Substitutions in an antibody Fv against methylenetetrahydrofolate reductase

Target, bacterial methylenetetrahydrofolate reductase: MVARLNSGQDLGGSPIGTAAAFSIGVGANPVAVDPERERSRFRWKVEAGAEWAITQPVFDAEALFRFLDFAEPFGIPVLAGIWPLRSLRNAEFMAHEVPGVFVPPAILARMGRWTAAEDQVKEGLAIAQELVAAVRPRVKGLQIAAPLGQVDLLEDLLGAAKGGA

Starting Fv, with heavy and light chains each numbered sequentially: VH: QVQLVQSGAEVKKPGSSVKVSCKASGYTFPIYYDNWVRQAPGQGLEWMGEIVTALDRLYYNEKFKAKATITADKSTSTAYMELSSLRSEDTAVYYCARIEYIAAGMKDYWGQGTTVTVSS VL: DIQMTQSPSSLSASVGDRVTITCRASQDISKHLNWYQQKPGKAPKLLIYYASVLQSGVPSRFSGSGSGTDFTFTISSLQPEDIATYFCQQLKGNPITFGGGTKVEIK

A model of the two together, with the target as the first chain:
């Protein structure tokens, strides 16, 4: 079991040379369809040895805060997943095709204001920057997913995470 | 709550210009969308343009691009629209409206309207 | 420009009646449609955004539906304070455009 390997011993209790430092991370879903089931699953994961959690992509900071209030007594760090939307089509895919992700209608409306791809990318970055600013005081870190070939977008978002408030 | 207060009613002669102000007060998000909408007497609503100062974007309805100049002063939280070469058909109520997108919703805030009357 | 054809242009109904207003877009706008209420001498007020999402603080008797080109706004039980002109607005294309409005009166 992973917890015994983190102690520098194999499953039988024998030393395995240099101690392997494994960190047990788990996923969490602040907007799960069944919140009580998700909370029960999170409790079991922590009891099984989870040392940190990363959320599904956050598009609703208040939903995240309610989850963090529930998770606080367990004492493990929670990292917020941040997914910069790059287009209306990308936002709709996240909203309709990705299980466990909730994209508020207001975000879909906001992304749909623009037809030009460049404007949609700028809007998606703005949304991500707002979410980073809102959640940063309550989480131990951010997991930021940048689309391949979007280095300038990632640099802008990392600037907001490092210097923003 | 954001509150938008517009400059007062104006009576203008044909050929002159007018500058309508829209001052925002109260809490606002860092990114907001200031719109101008006109309503001629007994008519519906026409969108004139949008300025998004935080994103350095300014868009006009092409119908009004030669008539209207939309600007903003972020330091005073005031948006402006200047109408040039006024004609009688420019007689209308001019509204400013601020749109804010909150991750869980959308809020709209409207000024009280500024009546511009163009008559000789 | 995306033209919004709104009907009827006016209607009269009794308190408690169900009121239905429609908008048709000249091209597919998905769900990028809002509904506004404007009382005489007042600025418009957003009631519904994204075709069907009720704005915070708006009574539940108001609702919206539709996608693509055909949209419906409904007042399930008309109240005296609902006397107003109602406008749809599309936000999919530039310029943003409004429907012609529907004046709702009490009989």
């Amino acid at each position: 079991m992973v917890a015994r390997l983190n102690s520098g011993q194999d499953l039988g209790g024998s030393p395995i040379g240099t101690a392997a430092a494994f960190s047990i991370g788990v996923g969490a879903n602040p907007v799960a369809v069944d919140p009580e089931r998700e909370r029960s699953r999170f409790r079991w994961k922590v009891e099984a040895g989870a040392e940190w959690a990363i959320t599904q992509p956050v598009f609703d900071a208040e939903a995240l805060f309610r989850f963090l209030d529930f998770a606080e007594p367990f004492g493990i760090p929670v990292l917020a997943g941040i997914w910069p939307l790059r287009s209306l089509r990308n936002a709709e895919f996240m909203a309709h095709e990705v299980p466990g992700v909730f994209v508020p209608p207001a975000i879909l409306a906001r992304m749909g204001r623009w037809t030009a791809a460049e404007d949609q990318v700028k809007e998606g970055l703005a949304i991500a920057q707002e979410l980073v600013a809102a959640v940063r005081p309550r989480v131990k870190g951010l997991q930021i997913a940048a689309p391949l070939g979007q280095v300038d977008l990632l640099e802008d978002l990392l600037g907001a995470a490092k210097g923003g408030a | 709550q954001v509150q938008l207060v517009q400059s007062g009613a104006e009576v203008k002669k044909p050929g002159s210009s007018v500058k309508v102000s829209c001052k925002a007060s109260g809490y606002t998000f860092p990114i907001y969308y200031d719109n101008w909408v006109r309503q001629a007497p007994g008519q519906g609503l026409e969108w004139m343009g949008e300025i998004v100062t935080a994103l350095d974007r300014l868009y006009y309805n092409e119908k009004f691009k030669a008539k209207a100049t939309i600007t903003a002063d972020k330091s005073t939280s005031t948006a402006y629209m200047e109408l040039s070469s006024l004609r009688s058909e420019d007689t209308a109520v001019y509204y400013c409206a601020r749109i804010e997108y909150i991750a869980a919703g959308m809020k709209d805030y409207w000024g009280q309207g500024t009546t511009v009357t163009v008559s000789s | 420009d995306i033209q919004m054809t709104q009907s009827p242009s006016s209607l009269s109904a009794s308190v408690g009646d169900r009121v239905t207003i429609t908008c048709r877009a000249s091209q597919d706008i998905s769900k990028h449609l809002n509904w506004y209420q404007q009382k005489p001498g007042k600025a418009p007020k957003l009631l519904i955004y994204y075709a069907s999402v009720l704005q915070s603080g708006v009574p539940s008797r108001f609702s919206g539906s539709g996608s693509g080109t055909d949209f419906t706004f409904t007042i399930s039980s008309l109240q005296p304070e609902d006397i107003a002109t109602y406008f749809c607005q599309q936000l999919k294309g530039n310029p943003i455009t409004f429907g012609g409005g529907t004046k709702v009166e009490i009989k």

All structures and binding effects described here were computed, not measured.

Design 1. Heavy Y101Q was worth a look, because it impaired predicted binding relative to the starting Fv, the first template. In CDR-H3, heavy Tyr101 had rested against target Arg110, whereas the glutamine variant could not be placed reliably. An aromatic ring offers arginine a broad face, which glutamine probably could not replace.

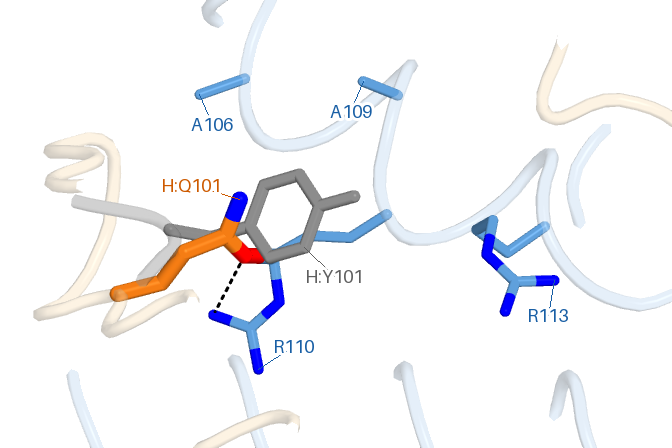
Heavy Y101Q, with the old side chain in gray, the new one in orange, and target Ala106, Ala109, Arg110 and Arg113 in blue. Only one of the repeated predictions is pictured each time, with dashes for its possible hydrogen bonds; the text follows the consensus of the predictions, so the two can differ.

Design 2. The light Y49F substitution spared predicted affinity. Tyrosine and phenylalanine at this framework position both lay against target Ala106, suggesting that the hydroxyl contributed little. The template kept its tyrosine.

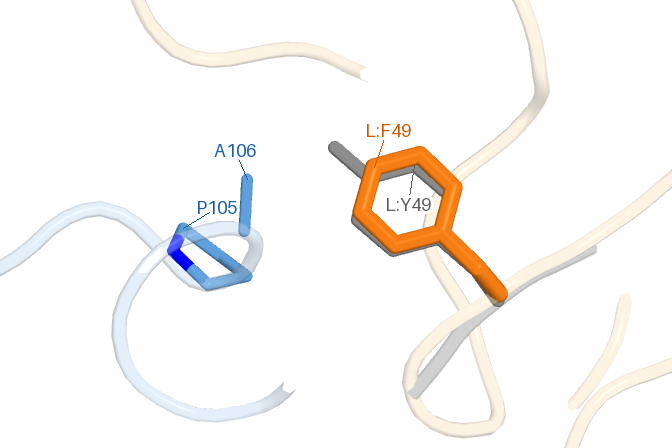
Light Y49F beside target Pro105 and Ala106.

Design 3. Binding was modelled for heavy M106Q, which hurt it severely. This CDR-H3 methionine had made no consistent contact with the target, and the variant gave no dependable structure, so contacts did not explain the loss. Methionine may have supported the loop from within the antibody.

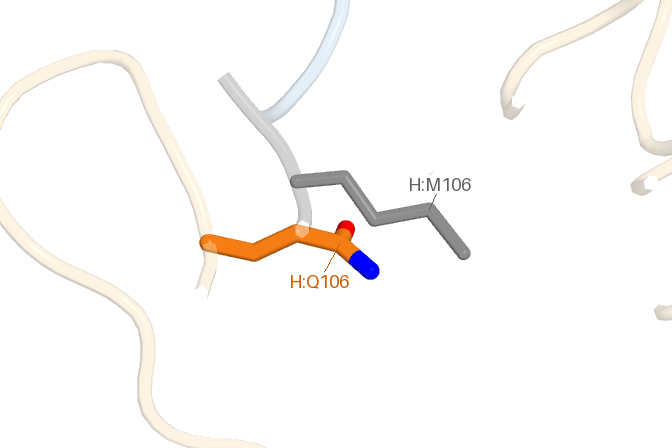
Heavy M106Q, with no target residue near enough to draw.

Design 4. Predicted affinity for the light H32E variant went down. The CDR-L1 histidine had sat against target Gly112, and glutamate reached both Gly112 and Ala109. Neither residue could balance a negative charge, so the cost of stripping water from the carboxylate may have outweighed the added contact.

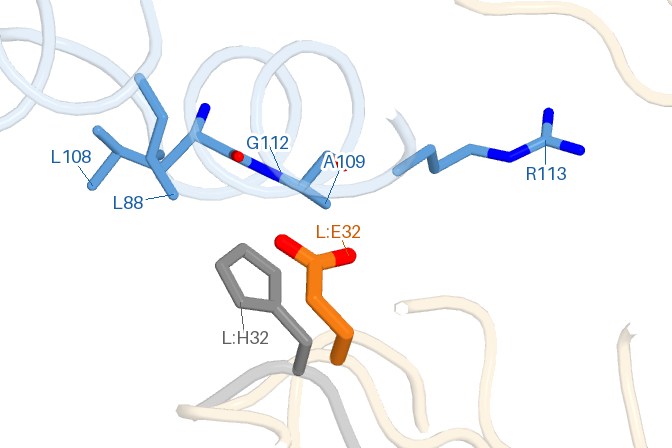
Light H32E among target Leu88, Leu108, Ala109, Gly112 and Arg113.

Design 5. The heavy Y101N variant was predicted to bind far less avidly than the template. The ring that had met target Arg110 was again removed, and the binding geometry became uncertain. Both amides fared poorly here, the shorter one more so, consistent with a need for reach and a broad surface.

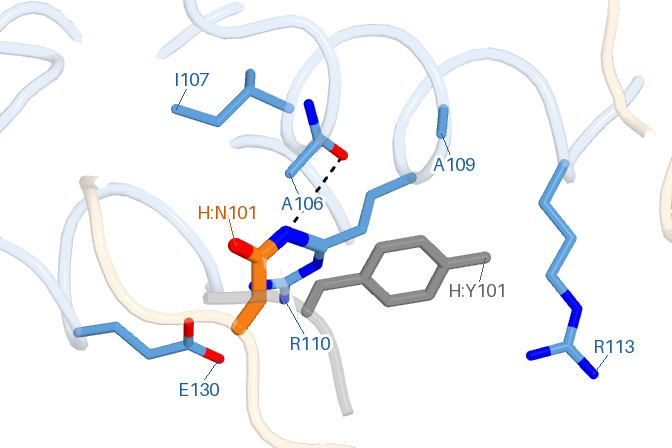
Heavy Y101N with nearby target residues, including Ala106, Arg110 and Arg113.

Design 6. Heavy R57T in the binder was predicted to be on par with the template. In CDR-H2, arginine had contacted target Trp114 and Asp119, while threonine kept only Trp114. Light Leu91 also lost touch with target Arg113. These losses apparently cost little, and the starting Fv remained the template.

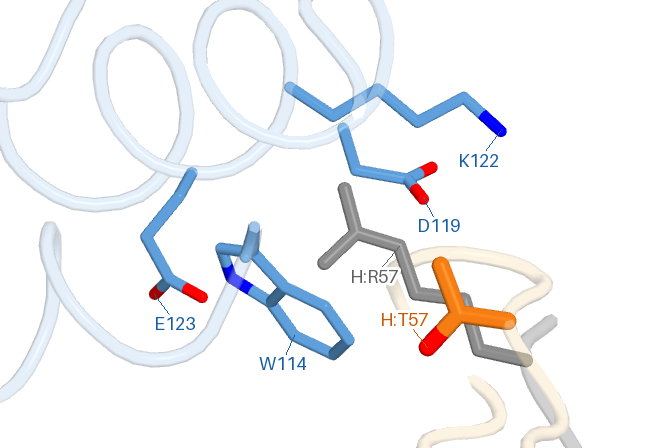
Heavy R57T near target Trp114, Asp119, Lys122 and Glu123.

Design 7. Heavy Y59V/A103D merited a look, because it improved predicted binding. In CDR-H2, heavy Tyr59 had leaned on target Trp114 and hydrogen-bonded to Asp119, but valine only grazed Trp114. In CDR-H3, heavy Ala103 had brushed target Phe59, Pro104, Ala106, Ile107 and Leu131, whereas aspartate sat near the like charge of target Glu62. Target Arg113 gained a contact with heavy Tyr33 and lost one with light Leu91. These changes did not readily explain the gain, and neither substitution could be credited alone. Both entered the template.

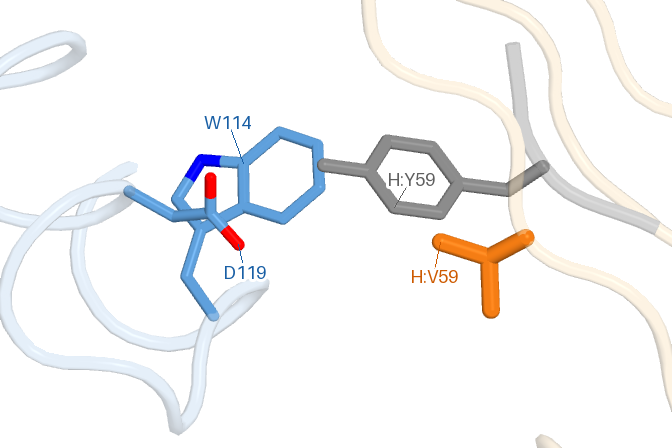
Heavy Y59V beside target Trp114 and Asp119.

Design 8. The heavy R57L/light Y49L substitutions badly compromised predicted affinity. In the template, heavy Arg57 lay against target Trp114 and now formed a salt bridge with Asp119, while light Tyr49 met target Ala106. Neither leucine could be positioned with confidence. Losing the salt bridge, the aromatic ring or both may have mattered, although the earlier tolerance of heavy Thr57 cautioned against blaming charge alone.

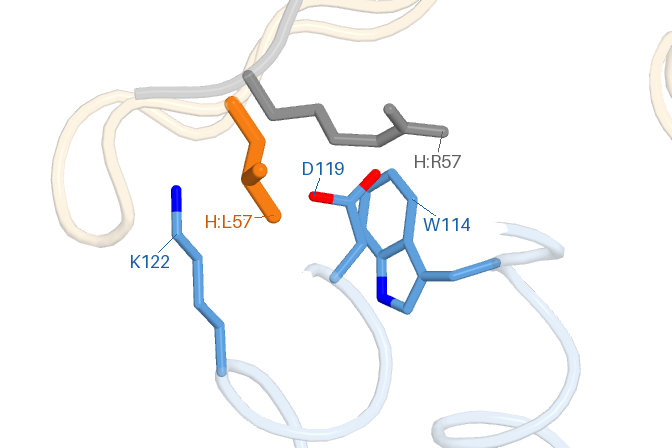
Heavy R57L near target Trp114, Asp119 and Lys122.

Design 9. Binding was computed for heavy G105W, which weakened it. Glycine and tryptophan at this CDR-H3 position each only skimmed target Ala106, so the extra bulk bought no new contact. The loop may have needed the small size or backbone freedom of glycine, which was retained.

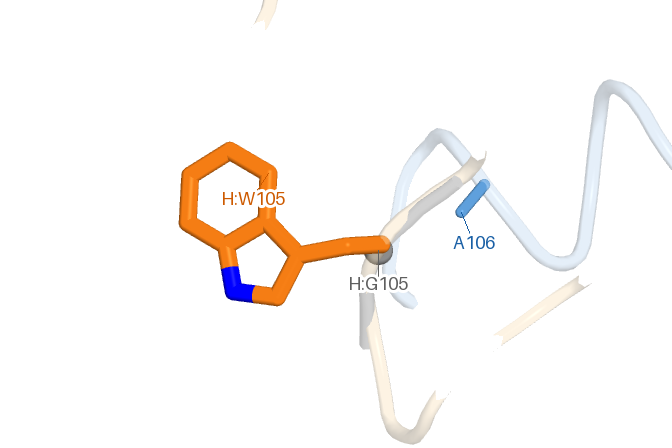
Heavy G105W beside target Ala106.

Design 10. Predicted affinity for the heavy I31T variant went up. In CDR-H1, isoleucine had made a nonpolar contact with target Ala126, whereas threonine hydrogen-bonded to target Glu130. Threonine kept a branched shape while offering a hydroxyl to the carboxylate, which plausibly suited this polar stretch of helix better. The substitution joined the template.

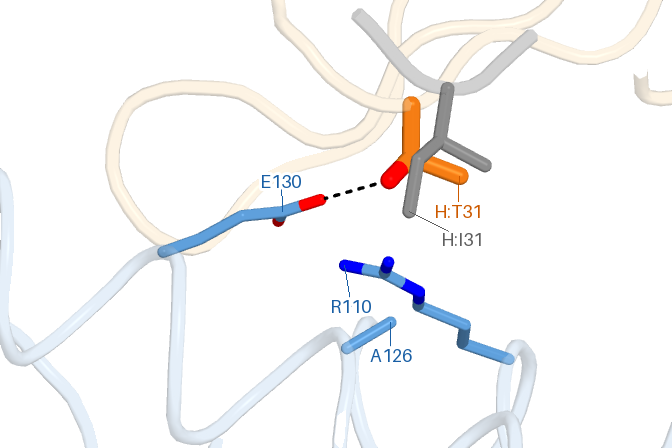
Heavy I31T with target Arg110, Ala126 and Glu130.

Design 11. The light S30R/Y50D variant was expected to bind far less avidly than the template. In CDR-L1, light Ser30 had lacked a regular partner, and arginine formed a salt bridge with target Glu92. In CDR-L2, however, light Tyr50 had covered target Pro105, Leu108 and Ala109, and aspartate reached only Pro105. Trading a ring for a charge on this hydrophobic patch was a plausible cause, though the substitutions were not tested separately. Neither was kept.

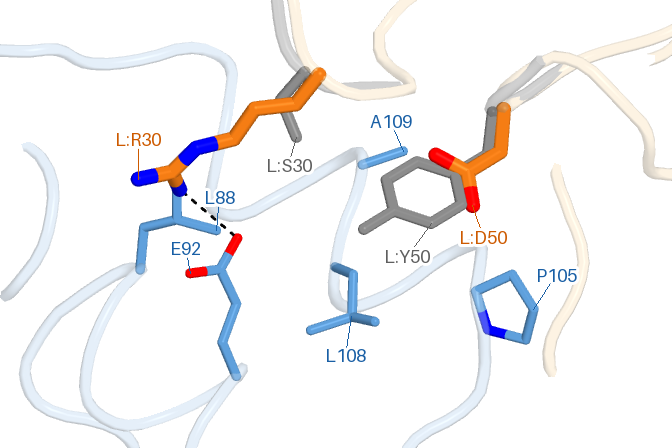
Light S30R/Y50D with target Leu88, Glu92, Pro105, Leu108 and Ala109.

Design 12. Heavy V59R was predicted to make a better binder than the template. Where valine had scarcely reached target Trp114, arginine settled against it and hydrogen-bonded to the backbone of target Arg113. Heavy Leu55 also gained contact with target Trp114, and heavy Tyr101 with target Arg113. These gains apparently outweighed the cost of bringing two positive side chains close together, and the substitution was carried forward.

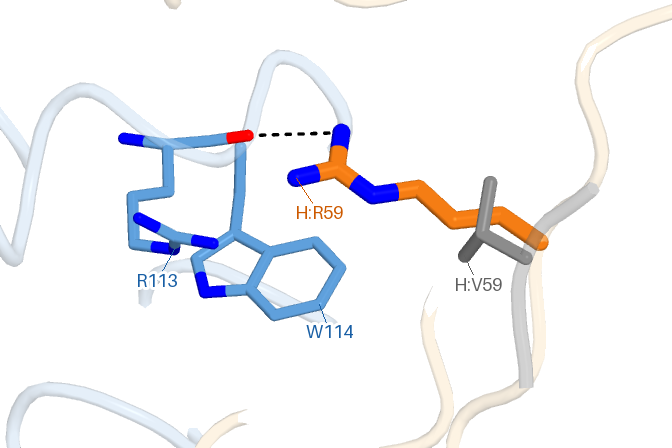
Heavy V59R beside target Arg113 and Trp114.

Design 13. Heavy I102T was of interest, because it hardly moved predicted binding. Neither side chain at this CDR-H3 position engaged the target consistently. Elsewhere, heavy Thr31 gained a hydrogen bond to target Arg110 and heavy Tyr101 met target Ala109, while heavy Ala104 lost its contacts with target Asp60 and Pro104. The shifts may have cancelled out, and the template stood.

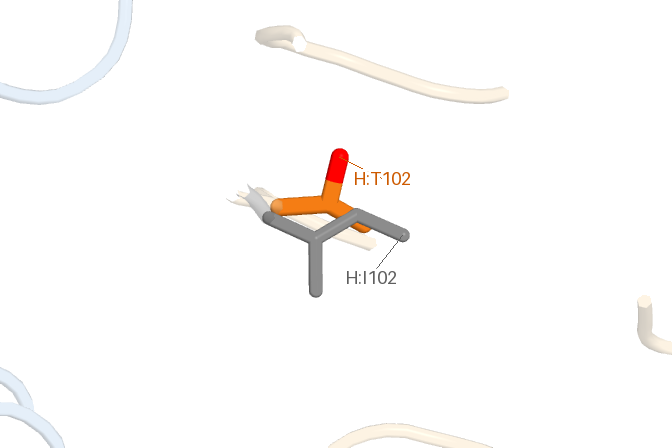
Heavy I102T, with no target residue within drawing range.

Design 14. The heavy I102T/light H32F substitutions left predicted affinity about the same. Heavy Thr102 again had no lasting target contact. Light His32 had met only target Gly112, while phenylalanine added Leu88 and Ala109. Heavy Asp103 came against target Glu62, and heavy Ala104 again lost target Asp60 and Pro104. An uncharged ring thus seemed acceptable at light position 32, but the pair brought no net gain and was not adopted.

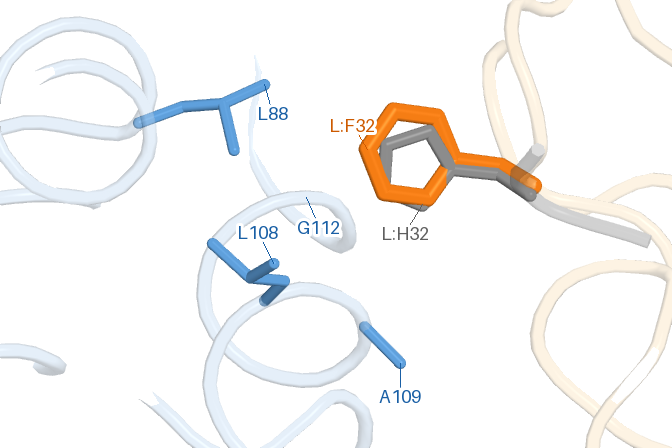
Light H32F among target Leu88, Leu108, Ala109 and Gly112.

The best overall was design 12, carrying heavy I31T/Y59R/A103D relative to the start and an unchanged light chain. It was predicted to bind far better than the starting Fv, and its interface was modelled with confidence.

Final sequence: VH: QVQLVQSGAEVKKPGSSVKVSCKASGYTFPTYYDNWVRQAPGQGLEWMGEIVTALDRLRYNEKFKAKATITADKSTSTAYMELSSLRSEDTAVYYCARIEYIDAGMKDYWGQGTTVTVSS VL: DIQMTQSPSSLSASVGDRVTITCRASQDISKHLNWYQQKPGKAPKLLIYYASVLQSGVPSRFSGSGSGTDFTFTISSLQPEDIATYFCQQLKGNPITFGGGTKVEIK

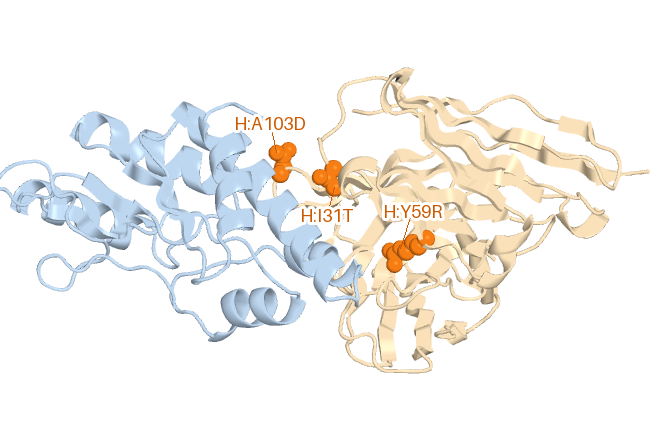
The final complex, with the target in pale blue, the binder in pale orange and the side chains that differ from the start as orange spheres.

The predictions favored a heavy chain that surrounded target Arg110, Arg113 and Trp114. This called for an aromatic ring at heavy 101, a long hydrogen-bond donor such as arginine at heavy 59, and a small hydroxyl-bearing residue at heavy 31, facing target Glu130. Heavy Arg57 paired with target Asp119, though threonine was tolerated there in the starting Fv. Heavy Tyr33 hydrogen-bonded to target Arg110 and Glu123, and heavy Glu50 formed a salt bridge with target Arg113, but neither position was varied. The separate value of heavy Asp103 remained unknown.

On the light chain, the predictions favored rings at positions 32, 49 and 50, over the largely nonpolar target surface from Pro105 to Gly112. They disfavored amides at heavy 101, glutamine at heavy 106, tryptophan at heavy 105 and glutamate at light 32, along with the pairs heavy R57L/light Y49L and light S30R/Y50D.